# Designing a minibinder for a MerR family regulator

The target is a MerR family transcriptional regulator from Bacillota.

Target sequence: MRIKEVSKRFNVSITALRYYEKVGLFEDVNRVNGIREYEDKDIERLSLILTLKNIGLSNETILKYIELNEQGAHTKKQQIQVLKLERQKLLDSIHNQQKNIDSLDYLIYQLKDKEKIKHGEQK

Starting binder sequence: MSDESSSRDEEVRRVRVKKPSGSVYQIRVFLWRSSKTGRRLLIVNVSRIRDGKYEPVFAFAPRVEGDLEEAIRAAIKRAKFYIKQYSAALQ

This is the structural model for those sequences.
Amino acid sequence: MRIKEVSKRFNVSITALRYYEKVGLFEDVNRVNGIREYEDKDIERLSLILTLKNIGLSNETILKYIELNEQGAHTKKQQIQVLKLERQKLLDSIHNQQKNIDSLDYLIYQLKDKEKIKHGEQK
Amino acid sequence: MSDESSSRDEEVRRVRVKKPSGSVYQIRVFLWRSSKTGRRLLIVNVSRIRDGKYEPVFAFAPRVEGDLEEAIRAAIKRAKFYIKQYSAALQ
């Protein structure tokens, strides 16, 4: 699949695809008649990169994960450790957001108590 | 080179998803076959539709192993799962 079609199918700019190759997120994509030709392995790599970016992983973390992945099966434990660390960061963020929700719930409850006192005076 | 033109002509499914919030998403599924390996991939593209504009959200490309219609249904189910997660957890 040529780069222009990849860009359209994945909604990724040609500039971004070139950048991913430049920084090593892709292996060098083969060229046919001077045009980048993406194969199934490249499309699967792009799918992985976009999934990780969509989760919110930094380019640095994605690059580290991709470098481990390229080294093959002997790095599987290290790959799992990178993903587990990111999973823990997401869990910590969920816990922090729950604390924020609790704070908002308290403020809403206080406003309802003020409203209840008003209505109680009216009997 | 003849196989490369087929990737545009191989949109095999298009589904719109309207959430209770009123947000509208479009799932487009393309079938692509590698001429080098013969492997088939489904390229799944999800956009949010807002004011007549398509805003990219995410994409992924599962392999087709076995029946094509089952693979398409599974890909759509996965995309719907991701769409649900986008509104519930992180927005």

All structures and effects described here are model predictions, untested by experiment.

## The target's Glu5, Arg9 and Phe10

The first variant is D9T+F30W. In the binder, loop residue Asp9 has no steady partner, while Phe30 on strand 2 rests against target Arg9. The variant looks like a better binder than the starting design in the prediction, and becomes the template for further mutations. The pose shifts, Thr9 hydrogen-bonds to target Glu5, and Trp30 keeps the arginine contact. Removing a negative charge near a glutamate may help, as may the broader ring.

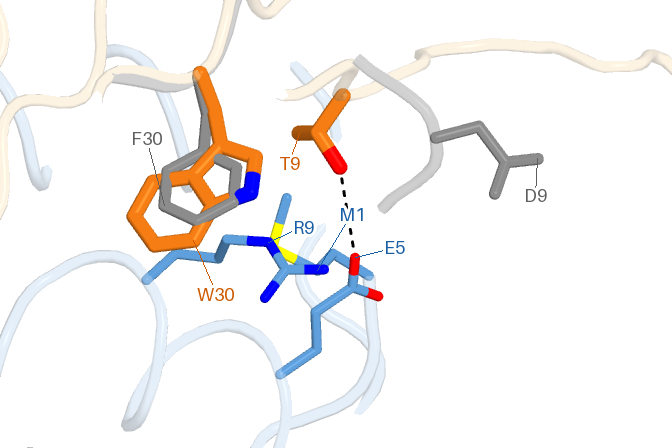
D9T+F30W near target Met1, Glu5 and Arg9, with the old binder laid onto the new pose, old side chains gray, new ones orange and target residues blue. Here and below, any dashes link polar atoms that lie close in one sampled model; only those that persist from model to model count as bonds in the text.

T9E+I43F changes that threonine and binder Ile43, which touches target Arg9 and Phe10 from strand 3. This variant is predicted to bind more weakly than the template. Glu9 forms a salt bridge with target Arg9 but sits near Glu5, a likely source of repulsion. Phe43 reaches further, to target Met1 and Ile43, but the pose shifts and binder Trp30 loses its contact.

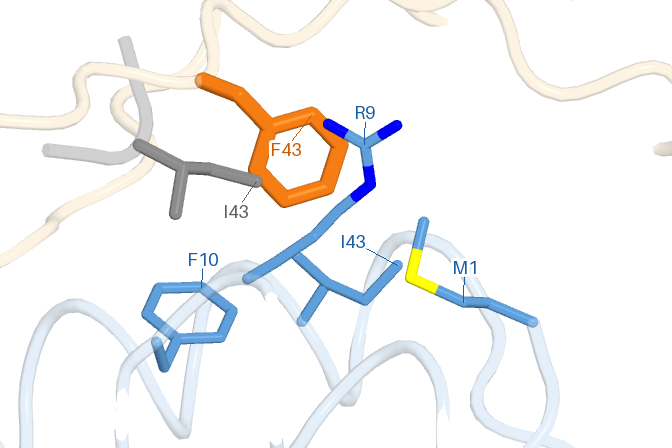
I43F among target Met1, Arg9, Phe10 and Ile43.

I43A+F60L shrinks the same isoleucine and replaces Phe60 on strand 4, which grazes target Asn54. The pair is a predicted non-event for binding, so the template stays. Ala43 still meets target Arg9 and Phe10, and Leu60 settles against Asn54. Bulk at binder position 43 may be dispensable, unless the leucine compensates.

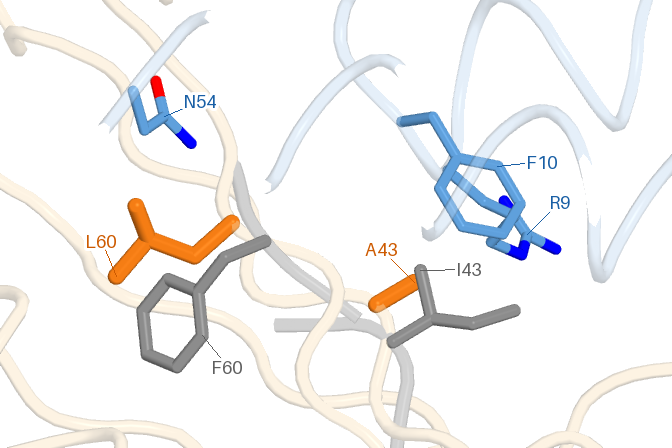
I43A+F60L with target Arg9, Phe10 and Asn54.

## The binder's strands, from target Asn11 to the acidic patch

In W32I+V57S, the original Trp32 lies across target Asp40, Ile43 and Glu44, and Val57 brushes target Asn11. The modelled variant looks like a far worse binder than the template. In a shifted pose, Ile32 touches target Met1 and Ile43, while Ser57 has no steady partner. Strand 2 may need an aromatic face here, though losing a strand-favoring valine could also hurt.

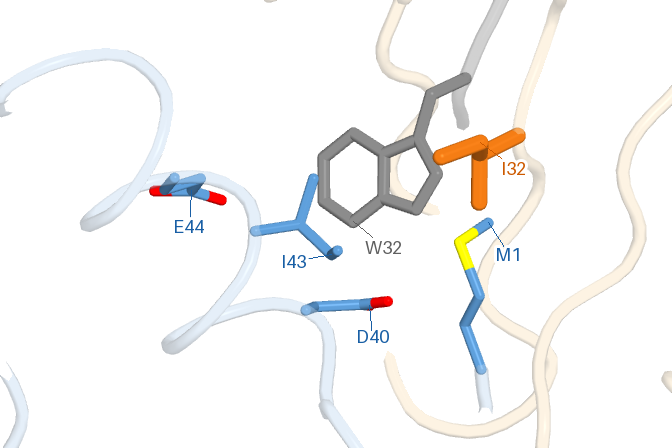
W32I beside target Met1, Asp40, Ile43 and Glu44.

N45H+V46A alters strand 3, where Asn45 hydrogen-bonds to target Asn11 and the backbone of Lys8 and Arg9. The backbone of binder Val46 also bonds to that asparagine. Predicted binding is much weaker than the template's. His45 keeps only the Lys8 bond and Ala46 loses its contact, suggesting that the network depends on asparagine's compact amide, which both donates and accepts hydrogen bonds.

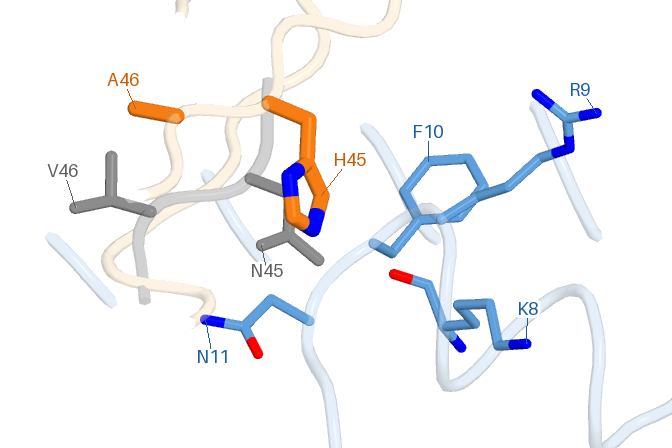
N45H+V46A with target Lys8, Arg9, Phe10 and Asn11.

S35N+F58N replaces loop residue Ser35, at the fringe of target Asp40, and Phe58 on strand 4, whose backbone bonds to target Asn11. I read the prediction as a loss for binding. Both contacts persist, so they do not explain the result.

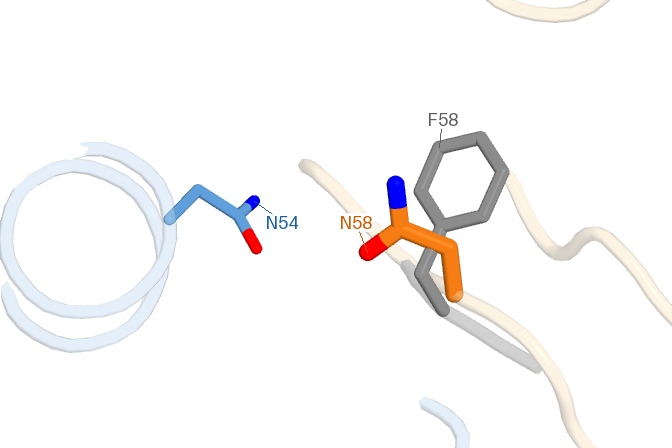
F58N near target Asn54.

N45L+P56L swaps the binder's hydrogen-bonding Asn45 and its Pro56, which leans on target Asn11. The variant looks far worse than the template in the model. The binder shifts, with Leu45 against target Phe10 and Leu56 meeting target Leu50 and Asn54. These new contacts apparently cannot replace the asparagine's hydrogen bonds, the proline's rigidity, or both.

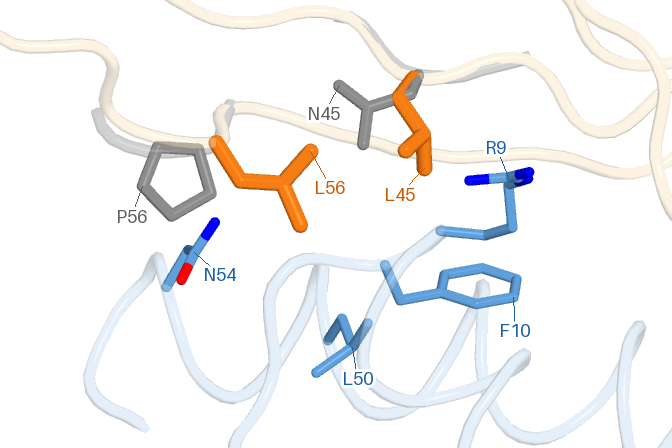
N45L+P56L with target Arg9, Phe10, Leu50 and Asn54, the old binder laid onto the new pose.

S34K+R39H changes binder Ser34, hydrogen-bonded to target Asp40, and binder Arg39, salt-bridged to target Glu44. This variant is expected to bind much more weakly. Lys34 pairs with target Glu39, but His39 only skims Asp40. Histidine is mostly neutral, so it is probably a poor substitute for arginine at this acidic patch.

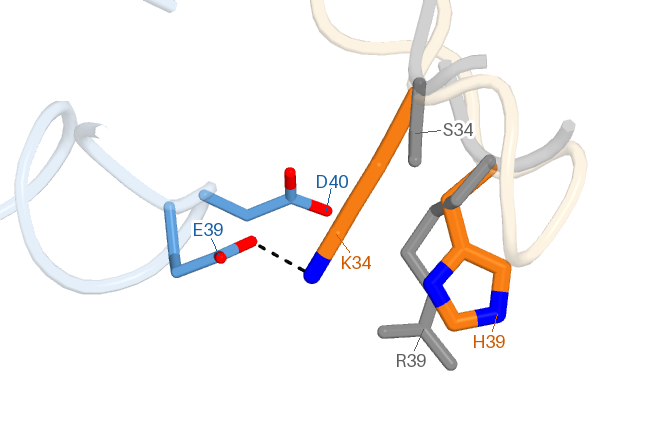
S34K+R39H near target Glu39 and Asp40, the old binder overlaid on the new pose.

N45H+S47I revisits the binder's Asn45 network and changes its Ser47, a strand 3 residue with no steady partner. The computed result is a large loss for binding. The model cannot place this binder reliably, leaving no contacts to interpret, though the result fits a need for Asn45.

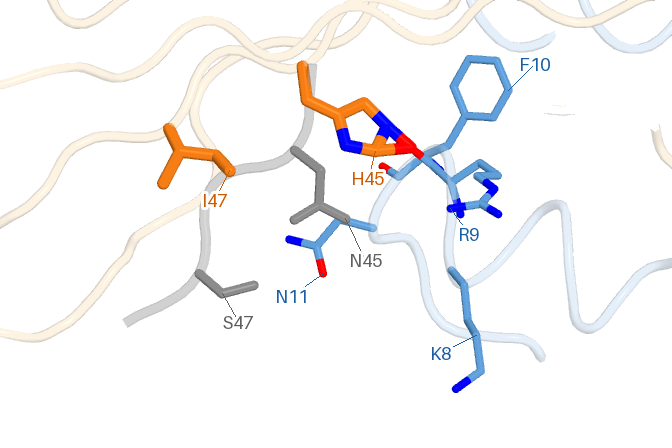
N45H+S47I with target Lys8, Arg9, Phe10 and Asn11.

W30Q+F58Y replaces the ring lying against target Arg9 and the phenylalanine whose backbone bonds to target Asn11. It looks like a far worse binder in the prediction. No dependable pose emerges. Losing an aromatic surface against arginine is one plausible cause, but the mutations cannot be separated.

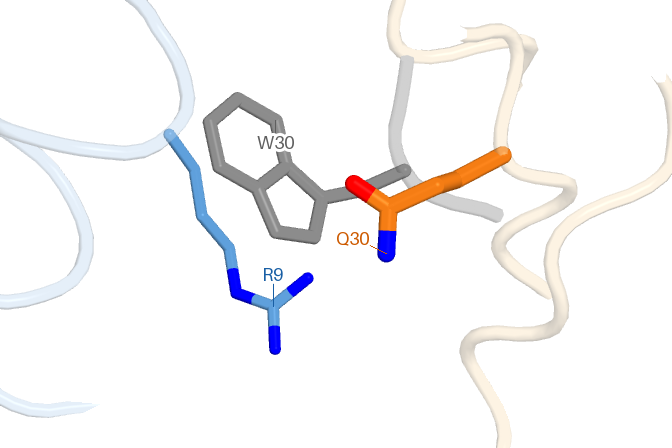
W30Q beside target Arg9.

## The binder's loops and neighboring strands

In S7G+A59Y, the original Ser7 hydrogen-bonds to target Asp40, while Ala59 on strand 4 touches target Phe10 and Asn11 and bonds through its backbone to Asn54. The pair amounts to a predicted loss for binding. Gly7 makes only glancing contacts, and Tyr59 spreads over target Phe10, Ser47 and Leu50. The pose shifts and binder Arg39 loses its bridge to target Glu44, perhaps because the ring needs more room.

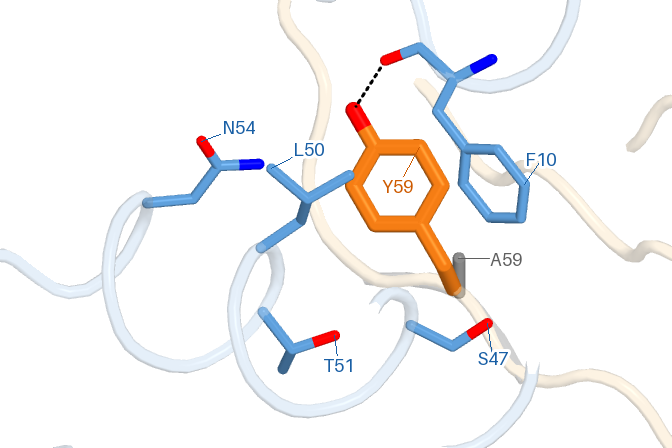
A59Y with target Phe10, Ser47, Leu50, Thr51 and Asn54, the old binder laid onto the new pose.

W32F+F58Y trims the ring covering target Asp40, Ile43 and Glu44, and again alters binder Phe58, the backbone partner of target Asn11. The modelled variant looks worse than the template. Phe32 retains target Asp40 and Ile43, but binder positions 45, 46 and 58 all lose their hydrogen bonds to target Asn11, which may account for the decline.

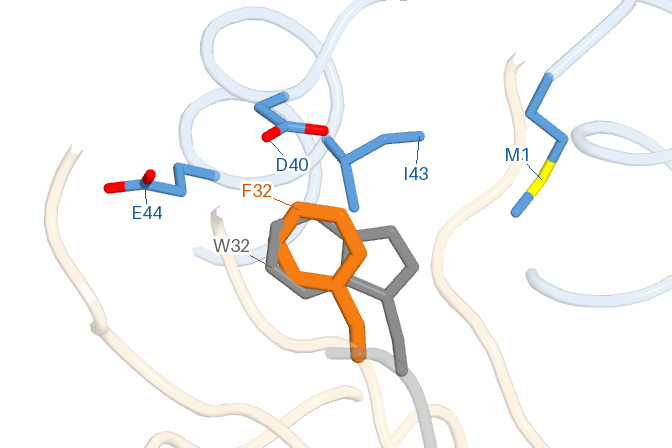
W32F near target Met1, Asp40, Ile43 and Glu44.

T9Q+K36S changes two binder loop residues: Thr9, bonded to target Glu5, and Lys36, in faint contact with target Asp40. Predicted binding is weaker than the template's. Gln9 touches target Met1 and bonds to Glu5 and Arg9, while Ser36 stays peripheral. The same bonds to target Asn11 disappear again, possibly outweighing the local gains.

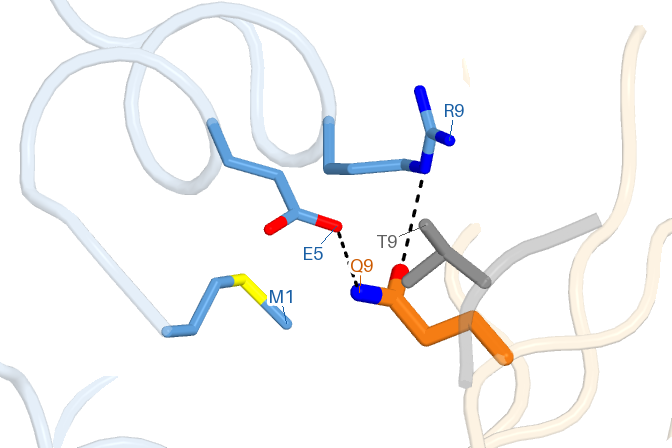
T9Q with target Met1, Glu5 and Arg9.

W32F+S47H replaces the tryptophan over target Asp40, Ile43 and Glu44, along with the binder's unengaged Ser47. I read this prediction as a gain for binding, and the variant becomes the template. In a shifted pose, Phe32 contacts target Met1, Asp40 and Ile43, His47 hydrogen-bonds to target Asn11, and binder Ser7 and Arg8 engage target Glu5. Since W32F fares worse alongside F58Y, its partner mutation seems to matter, plausibly through Asn11.

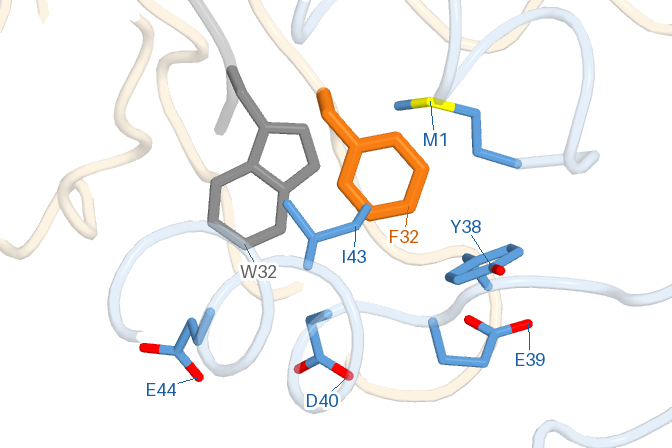
W32F amid target Met1, Tyr38, Glu39, Asp40, Ile43 and Glu44.

## Around target Phe10 and Asp40

On the new template, A59S+Y86F changes Ala59, which rests against target Phe10, and Tyr86, a loop residue without steady target contact. The variant looks like a far worse binder in the model. Ser59 touches target Phe10 and Ser47, Phe86 remains unengaged, and the pose shifts. A hydroxyl may suit this nonpolar contact poorly, though Y86F could affect the binder's own fold.

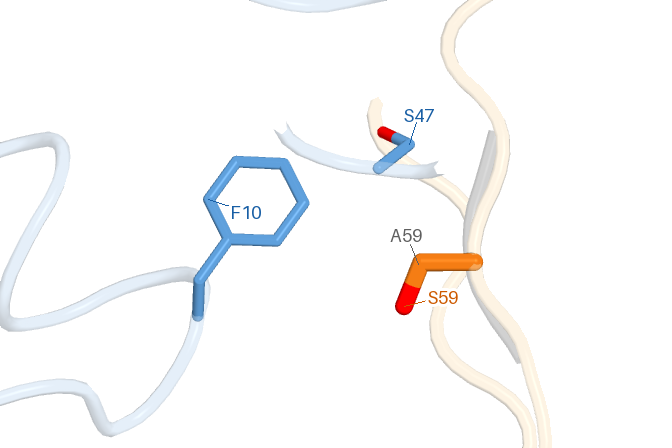
A59S near target Phe10 and Ser47, the old binder overlaid on the new pose.

R39K+A59G alters the same alanine and binder Arg39, now salt-bridged to target Asp40. This variant is predicted to bind much more weakly. Its placement is too uncertain for contacts to explain why. Lysine keeps the charge but lacks arginine's flat hydrogen-bonding group, while glycine removes a methyl and can loosen a strand.

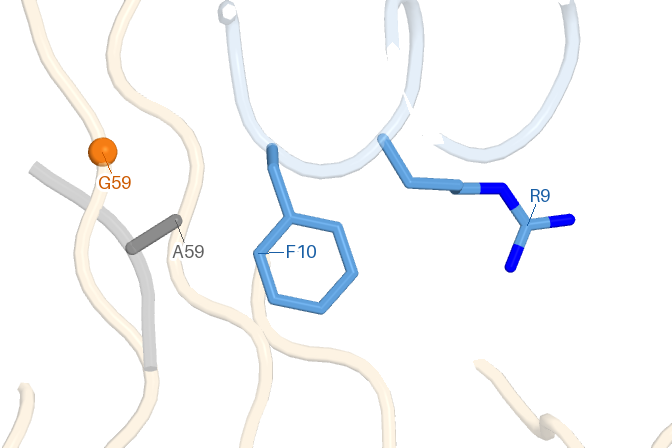
A59G with target Arg9 and Phe10.

S21D+R39K again replaces the partner of target Asp40, together with binder Ser21, a loop residue lacking steady contact. The computed outcome is a large loss for binding. Asp21 finds no partner, and Lys39 pairs with target Glu44. The binder shifts and loses hydrogen bonds to target Glu5, hinting that charge alone at position 39 does not hold the pose.

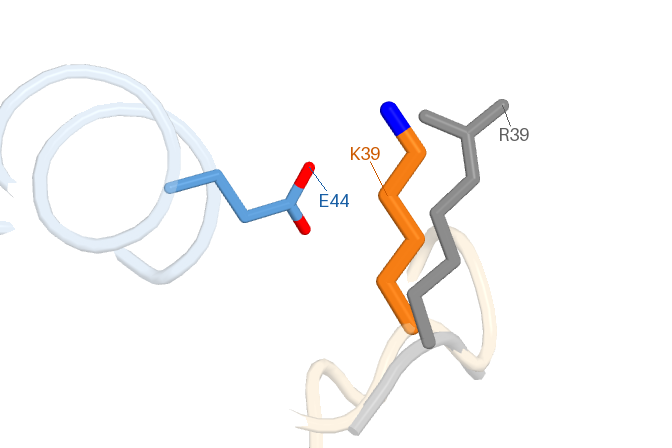
R39K beside target Glu44, the old binder laid onto the new pose.

V46I+A59G changes Val46, which now only grazes target Asn11, and the alanine against target Phe10. The variant looks far worse than the template in the prediction. Ile46 gains a backbone bond to target Asn11, but Gly59 hardly reaches Phe10, and the shifted binder loses bonds to target Glu5. The missing methyl is a likely contributor, though it is never removed alone.

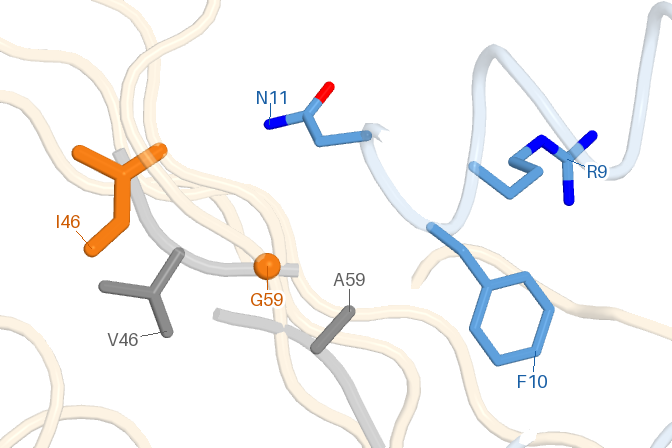
V46I+A59G with target Arg9, Phe10 and Asn11.

## The interface as a whole

The best design carries D9T+F30W+W32F+S47H. It is predicted to bind far better than the starting design, with a confidently modelled interface.

Final binder sequence: MSDESSSRTEEVRRVRVKKPSGSVYQIRVWLFRSSKTGRRLLIVNVHRIRDGKYEPVFAFAPRVEGDLEEAIRAAIKRAKFYIKQYSAALQ

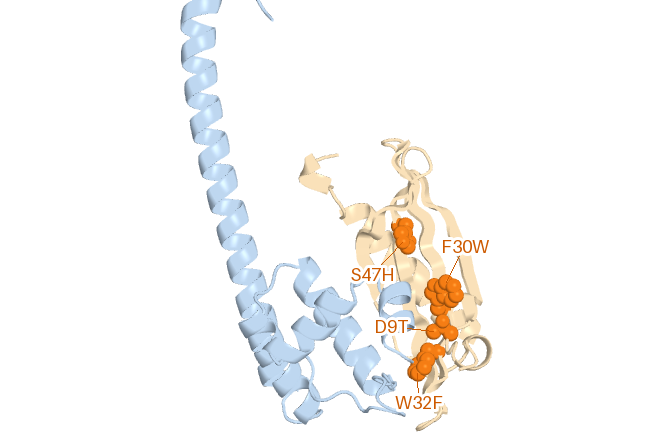
The whole final complex, with the target pale blue, the binder pale orange and side chains that differ from the start as orange spheres.

The predictions favor a binder that makes well-placed hydrogen bonds around target Asn11. Binder Asn45 bonds to that residue and the neighboring backbone, supported by His47. Nearby, a small, neutral Thr9 in the binder meets target Glu5 and Arg9.

They also favor aromatic rings on strand 2, with Trp30 against target Arg9 and Phe32 over target Met1, Asp40 and Ile43. Opposite target Phe10, binder position 59 does best as alanine, while position 43 accepts isoleucine or, alongside F60L, alanine. At the acidic patch, binder Arg39 and Arg63 pair with target Asp40 and Glu44, and binder Leu41 adds nonpolar contact.

Because the mutations come in pairs, each preference is an inference. With that caution, the predictions argue against replacing binder Asn45, Arg39 or Phe58, putting a negative charge beside target Glu5, removing the rings at binder positions 30 and 32, or making position 59 larger, smaller or more polar.